Mutating a minibinder against a bacterial GNAT acetyltransferase

The target was a bacterial acetyltransferase (GNAT) domain-containing protein.

Target sequence: MENILIQPMRAAQTSALRRAVLRPNQPPSASVYPADSAAGALHLGAFCAEEIVGIASIYPEVWPRDANFKAWRLRGMAVSPAWQGRGIGSDLVRACLVHVQAHGGELLWCNARTPAVRFYRALGFESVGEEFEVPEIGPHHLMRRNLP

Starting binder sequence: RNFKKFSREQILEEARRLKEAGEPSAAAEQLFNILADYELGLSDQHPEDIFYALRALLIRIARENQ

Modelled complex:
């Protein structure tokens, strides 16, 4: 197994993988989210030596079905194609869950692309509502995981 | 103000007004980020969820300013 280190990084370091994996047919600006600079935002990288091979971002954002939760949103989850299938994504999400719990979060949620639903379900997320289309990106599910 | 009766257009207009005014709170920060994401075409959420969140945040901001 190659040695992968998950650690915080700057928002700007996420852009390449967000674009390459999540929005390859859109301008670079589509891979910079408004909440990247939000108070409490955390950007995680999975590093193989100096190379970023996976990313995930979390920040406080209301749960869209009930604003009374102390909710956090997961966004920009991506693993470099050459590194997929090695548990890196799961390790990133687990690190996100640890951070949210340590900061008093009650809920971590995301809008998961439909092919990723099984991945999130294996990590304890559940789908809420029906599949919906995101123009130019594809079908998605709103998903959430409660934290004790 | 009765945000529960606001149309989607009225919600967007009020959110823009608060952004221009520089409303300073954690709830306002979330509101502005959701608004920007929506207006830039970067939202990956169902429109009903977006406008539910915007409305809920407008209500929270109004309550905090009382």
């Amino acid at each position: 197994m190659e040695n992968i280190l998950i650690q915080p990084m700057r928002a700007a370091q996420t852009s390449a993988l967000r674009r390459a994996v999540l929005r390859p047919n859109q301008p670079p600006s589509a891979s910079v989210y408004p909440a990247d600079s939000a108070a409490g935002a955390l950007h995680l990288g999975a590093f193989c030596a100096e190379e970023i091979v996976g990313i995930a971002s979390i920040y406080p954002e209301v749960w869209p079905r009930d604003a009374n939760f102390k909710a956090w949103r997961l966004r920009g989850m991506a693993v470099s194609p050459a590194w997929q299938g090695r548990g890196i994504g799961s390790d990133l999400v687990r690190a996100c869950l640890v951070h949210v719990q340590a900061h008093g979060g009650e809920l971590l949620w995301c809008n998961a692309r439909t092919p990723a639903v099984r991945f999130y379900r294996a990590l304890g997320f559940e789908s809420v509502g029906e599949e919906f289309e995101v123009p130019e990106i594809g079908p998605h599910h709103l998903m959430r995981r409660n934290l004790p | 103000r009765n945000f529960k009766k606001f149309s989607r257009e009225q919600i967007l207009e009020e959110a823009r007004r608060l952004k221009e005014a520089g409303e300073p709170s954690a709830a306002a920060e979330q509101l502005f980020n959701i608004l920007a994401d929506y207006e830039l075409g970067l939202s990956d959420q169902h429109p009903e969820d977006i406008f539910y969140a915007l409305r809920a945040l407008l209500i929270r901001i109004a309550r905090e300013n009382q």

All structures and outcomes here are expectations from a structure prediction model, not measurements, and real binding may differ.

Round 1. E29Q/I34P sent computed binding far down from the starting design, which remained the baseline. In the binder's second helix, E29 had rested against target A38 and hydrogen-bonded to the backbone of A39; glutamine made no lasting contact. P34 still touched target E61, but binder Q30 lost its hold on target E61 and V62, and binder N33 left target P34. Proline may have distorted the helix, though either mutation could have caused the drop.

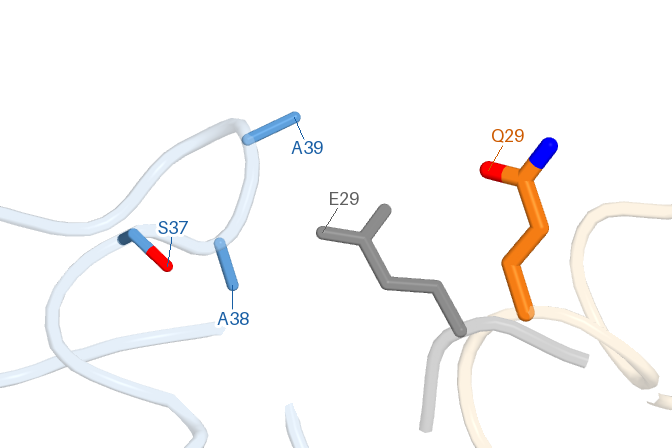
E29Q near target S37, A38 and A39, with the old side chain gray, the new one orange and target residues blue. These views use one predicted model apiece and draw its polar contacts as dashes; the description keeps to bonds found in a majority of the models.

Round 2. With G41L, computed binding fell steeply. Binder G41, in the loop between the second and third helices, had only grazed target R23, and the mutant could not be placed reliably on the target. So slight a contact does not explain the loss; the loop may need a backbone shape that glycine adopts more easily.

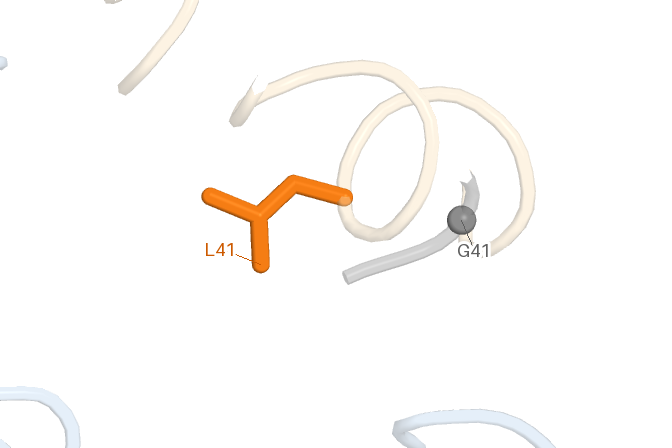
G41L in the binder's loop, with no target residue near enough to draw.

Round 3. L42N/D49T took computed binding down by a wide margin. In the loop, N42 kept leucine's backbone hydrogen bonds to target R23 and R75 and its contact with A30. In the third helix, T49 still met target P64 but lacked aspartate's salt bridge to R65, and binder Y52 came away from both those residues. The lost contacts point toward D49T, although a cost from the polar N42 could not be excluded.

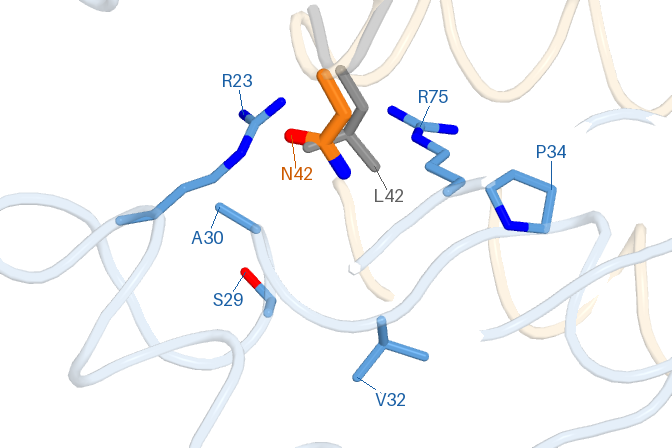
L42N with target R23, A30 and R75.

Round 4. I34S alone lowered computed binding sharply. Binder I34 had lain against target E61, and with serine there was no dependable bound arrangement. The isoleucine's nonpolar bulk probably helps seat the second helix, a job for which a small polar side chain is poorly suited.

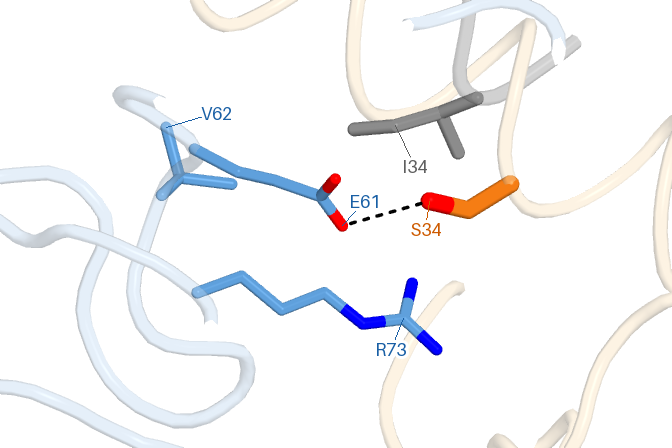
I34S beside target E61, V62 and R73.

Round 5. For Q30M/Y52M, computed binding went far down. Binder Q30 had touched target E61 and hydrogen-bonded to the V62 backbone, while binder Y52 had lain along target P64, R65 and D66. The mutant's position was uncertain. Methionine supplies neither glutamine's amide nor tyrosine's ring, and either absence might have mattered.

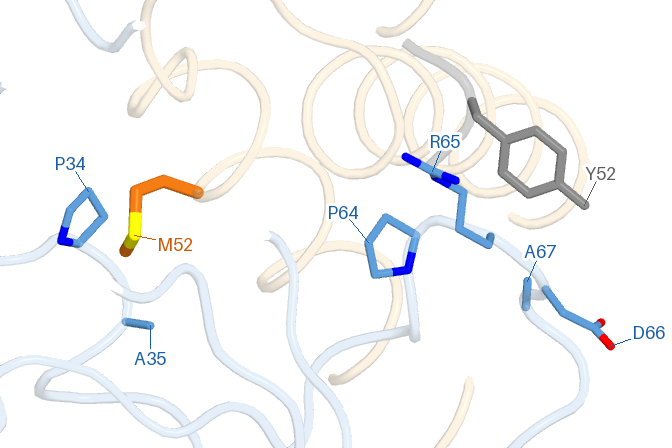
Y52M alongside target P64, R65, D66 and A67.

Round 6. Q30L/D44E produced a large fall in computed binding. In the binder's loop, D44 had formed salt bridges with target R73 and R75, hydrogen-bonded to N111 and touched V134. Glutamate kept the charge on a longer arm, while leucine removed the polar group that binder Q30 offered to the target V62 backbone. No convincing complex emerged, and the two effects could not be separated.

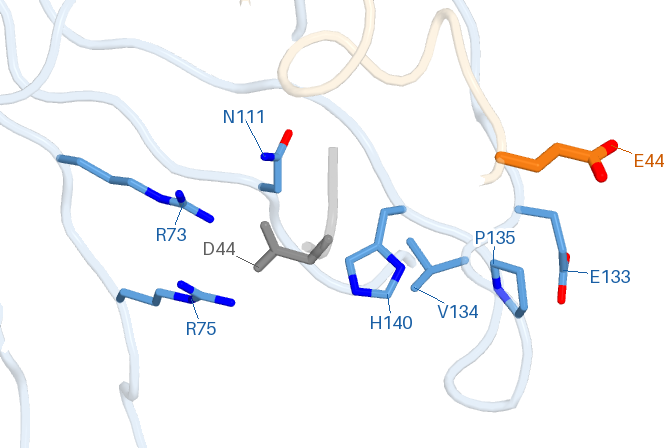
D44E among target R73, R75, N111 and V134.

Round 7. After I34Y/D44N, computed binding dropped heavily. The pair put a large ring where binder I34 had met target E61 and removed the charge facing target R73 and R75, leaving the binder without a reliable placement. Given round 4, losing the isoleucine might have been enough by itself.

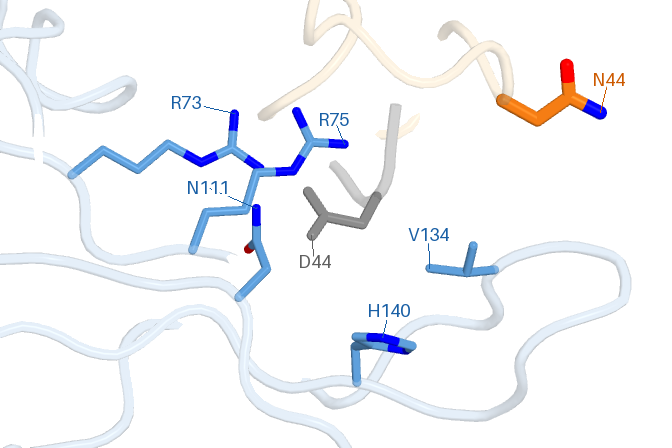
D44N with target R73, R75, N111 and H140.

Round 8. H46R raised computed binding, and the mutant became the baseline. Like histidine, the arginine in this binder loop leaned on target F132. Its long chain and flat, charged tip may suit an aromatic neighbor better. The other changes did not explain the gain: R46 sat close to the similarly charged target R65, and binder D44 lost its salt bridge to target R75.

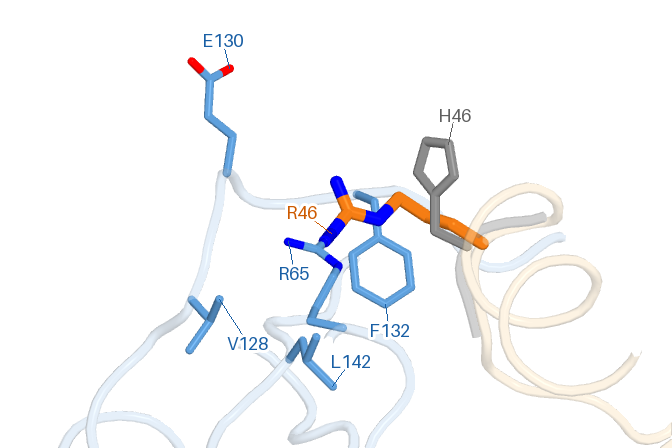
H46R near target R65, E130 and F132.

Round 9. Q30H/D44E left computed binding about level and was not kept. Binder H30 touched target P60 in place of E61 and V62. Binder E44 paired with target R23 instead of R73 and kept its backbone hydrogen bond to N111. Binder D37 and S43 picked up target R73, although D37 also neared the like charge of target E61 and binder L42 lost its bond to target R23. Gains and losses seemed to cancel. This cast suspicion on Q30L in round 6, though the baseline had since changed.

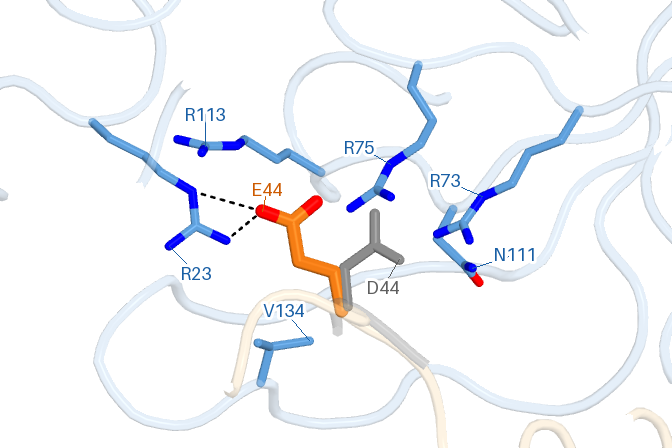
D44E with target R23, R73, N111 and V134.

Round 10. S43T/R46L drove computed binding far down. Binder S43 had only brushed target R75 and V134, whereas R46 had rested on target F132; the mutant's contacts could not be read with confidence. A branched threonine might have strained the loop, or leucine might have been a poor partner for F132 in this geometry.

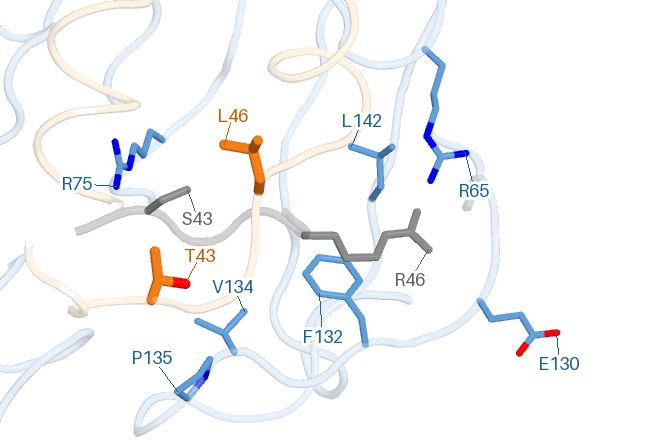
S43T and R46L near target R65, R75, F132 and V134.

Round 11. With Q45S/A53S, computed binding went up, and both mutations joined H46R in the baseline. In the loop, binder Q45 had lain against target W109; the shorter serine instead hydrogen-bonded to target N111. Binder D44 stopped nestling against N111 but kept its hydrogen bonds there. In the third helix, S53 only skimmed target V62 and P64, much as alanine had skimmed V62. The new hydrogen bond is a plausible cause, but neither serine was tested alone.

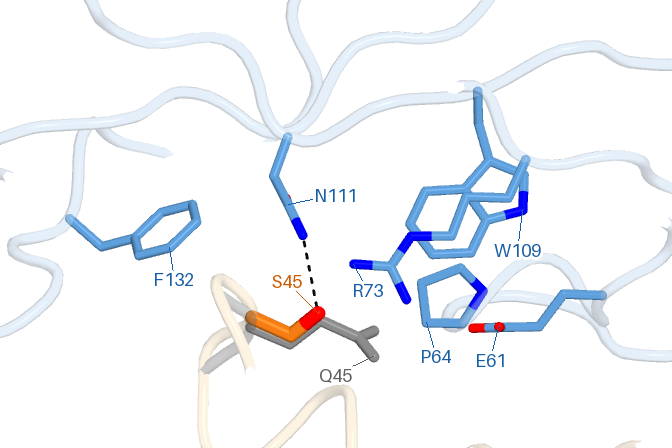
Q45S beside target R73, W109 and N111.

Round 12. L42V/Y52Q made little difference to computed binding, so the baseline stood. Binder V42 kept target A30 and the backbone bond to R23, but not the one to R75. Binder Y52 had by now added hydrogen bonds to the target D66 and A67 backbone, whereas Q52 hardly reached P64 and R65. Binder D44 also lost a hydrogen bond to target N111. New contacts may have compensated: binder L40 met target P34, D44 regained target R75, and S45 bonded to target R73.

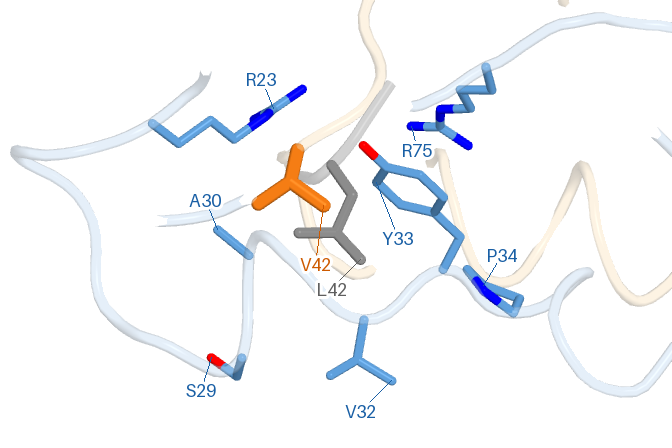
L42V with target R23, A30, P34 and R75.

Round 13. Under D44A, computed binding held roughly steady, and the baseline kept its aspartate. Alanine gave up the salt bridge to target R73, the side-chain hydrogen bond to N111 and the contact with V134. Its backbone bond to N111 survived, and binder Q30 gained a contact with target P60. The well-connected aspartate side chain thus appeared dispensable here, perhaps because its interactions only just repaid the cost of taking a charge out of water.

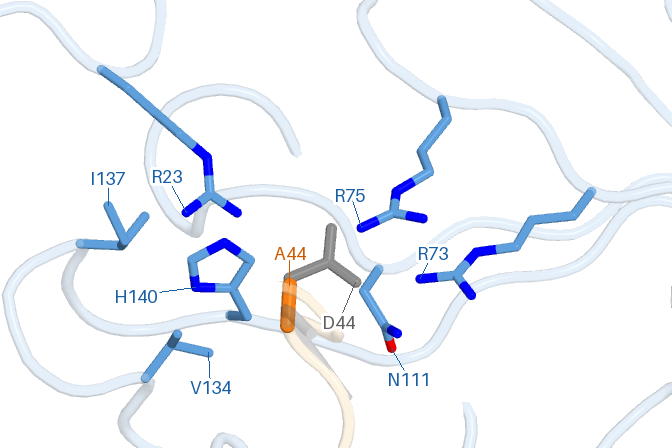
D44A among target R73, R75, N111 and V134.

Round 14. Q30I/N33A brought computed binding down severely. On the second helix, binder Q30 had held target E61 and V62, and N33 had covered target P34 and A35. No trustworthy placement remained. Each nonpolar replacement of Q30 had accompanied a large drop while histidine had not, suggesting a need for polarity there, though a second mutation was present every time.

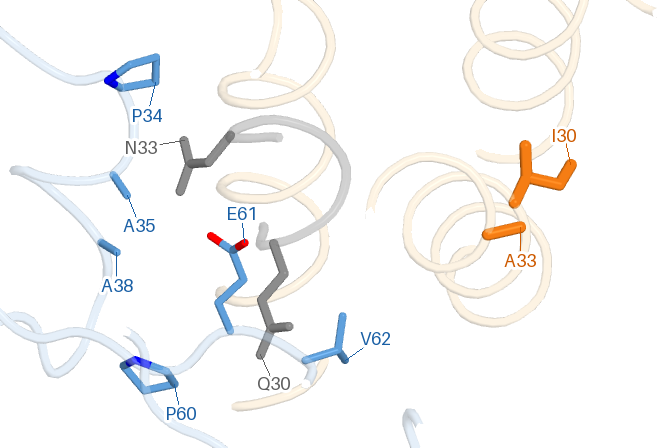
Q30I and N33A facing target P34, A35, E61 and V62.

Round 15. S43P/Y52F moved computed binding down. Binder F52 still lay along target P64, R65 and D66, but without a hydroxyl it lost the hydrogen bonds to the D66 and A67 backbone. P43, like serine, made only glancing contact, while neighboring D44 lost target V134 and a hydrogen bond to N111 and gained a salt bridge to R75. Since round 12 had tolerated losing the tyrosine, proline's restriction of the loop may have contributed.

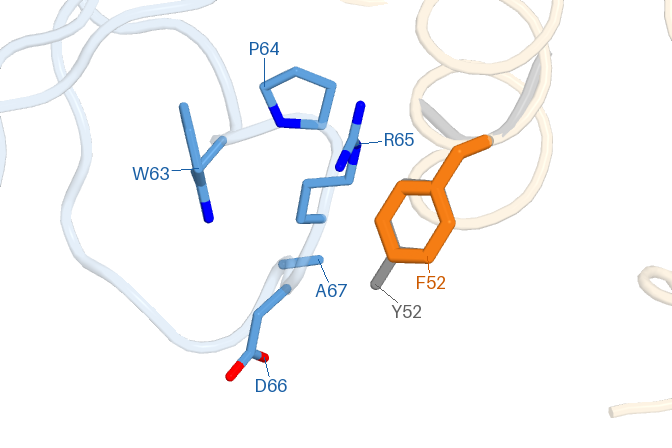
Y52F alongside target P64, R65, D66 and A67.

Round 16. S53W sent computed binding a long way down. Where binder S53 had scarcely met the target, tryptophan pressed against target V62, P64 and W109. The added contacts do not account for the result. Alanine and serine had both been accommodated, so the space beside the third helix may be too tight to take a large ring comfortably.

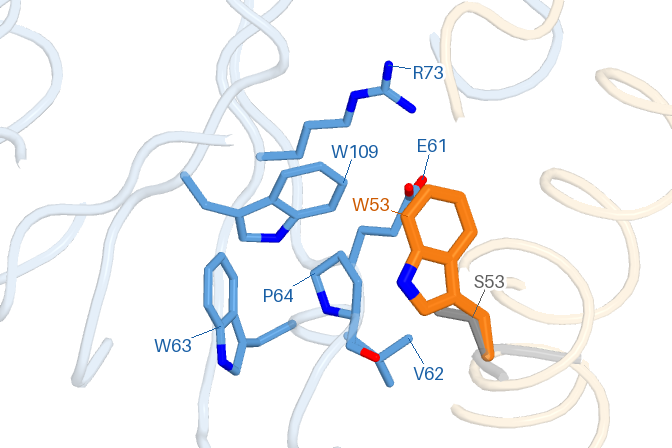
S53W with target V62, P64 and W109.

Round 17. For D37V/R46E, computed binding fell far below the baseline. Binder D37, on the second helix, had touched target P34 and formed a salt bridge with R75, which valine cannot do. R46E reversed the charge beside target F132, and an anion is generally a poor partner for an aromatic face. The mutant had no well-defined position, and any attraction between E46 and target R65 evidently did not rescue it. Either mutation could have been responsible.

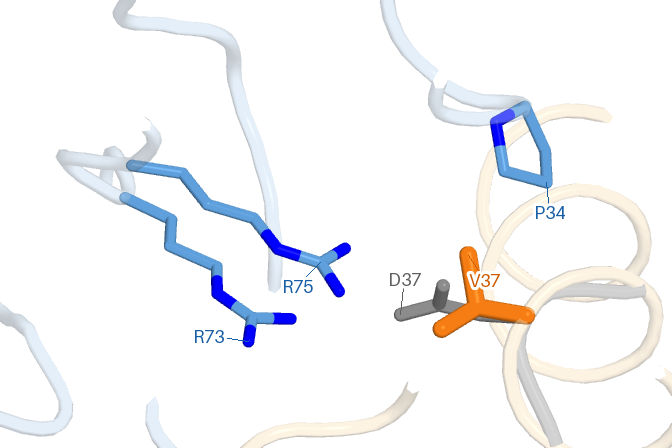
D37V near target P34, R73 and R75.

The best design overall was the baseline from round 11, carrying Q45S/H46R/A53S. Its computed binding was far above that of the start, and its interface was predicted with confidence.

Final binder sequence: RNFKKFSREQILEEARRLKEAGEPSAAAEQLFNILADYELGLSDSRPEDIFYSLRALLIRIARENQ

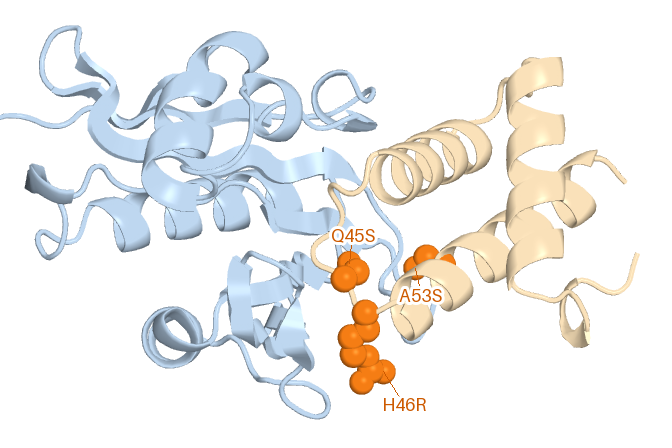
The whole final complex, with the target pale blue, the binder pale orange and the side chains of Q45S, H46R and A53S as orange spheres.

Against this target, the predictions favor an interface carried by two helices and their connecting loop. On the binder's second helix, the clearest preference is for nonpolar I34 against target E61. Paired mutations also suggest keeping a polar residue at 30 near the target V62 backbone, E29 at target A38 and A39, N33 over target P34 and A35, and acidic D37 opposite target R75.

In the binder's loop, the predictions favor glycine at 41 and arginine at 46 against target F132. Serine at 45, bonding to target N111, was favored together with serine at 53. Binder positions 42 and 44 bond partly through their backbones and allowed some variety: alanine at 44 alone, and valine at 42 or glutamate at 44 in pairs. On the third helix, the preferred design has acidic D49 facing target R65 and a small residue at 53. Binder Y52 follows the target loop from P64 to A67, though glutamine was tolerated alongside L42V. Binder L57 and R60 meet target V62 and A67, respectively, but were never varied.

The predictions argue against leucine at binder position 41, serine at 34 and tryptophan at 53 and, less directly, against proline at 34 or 43, nonpolar residues at 30, and removing the acids at 37 and 49. Contacts alone were an unreliable guide: computed binding held when D44 shed most of its contacts and went far down when W53 added new ones.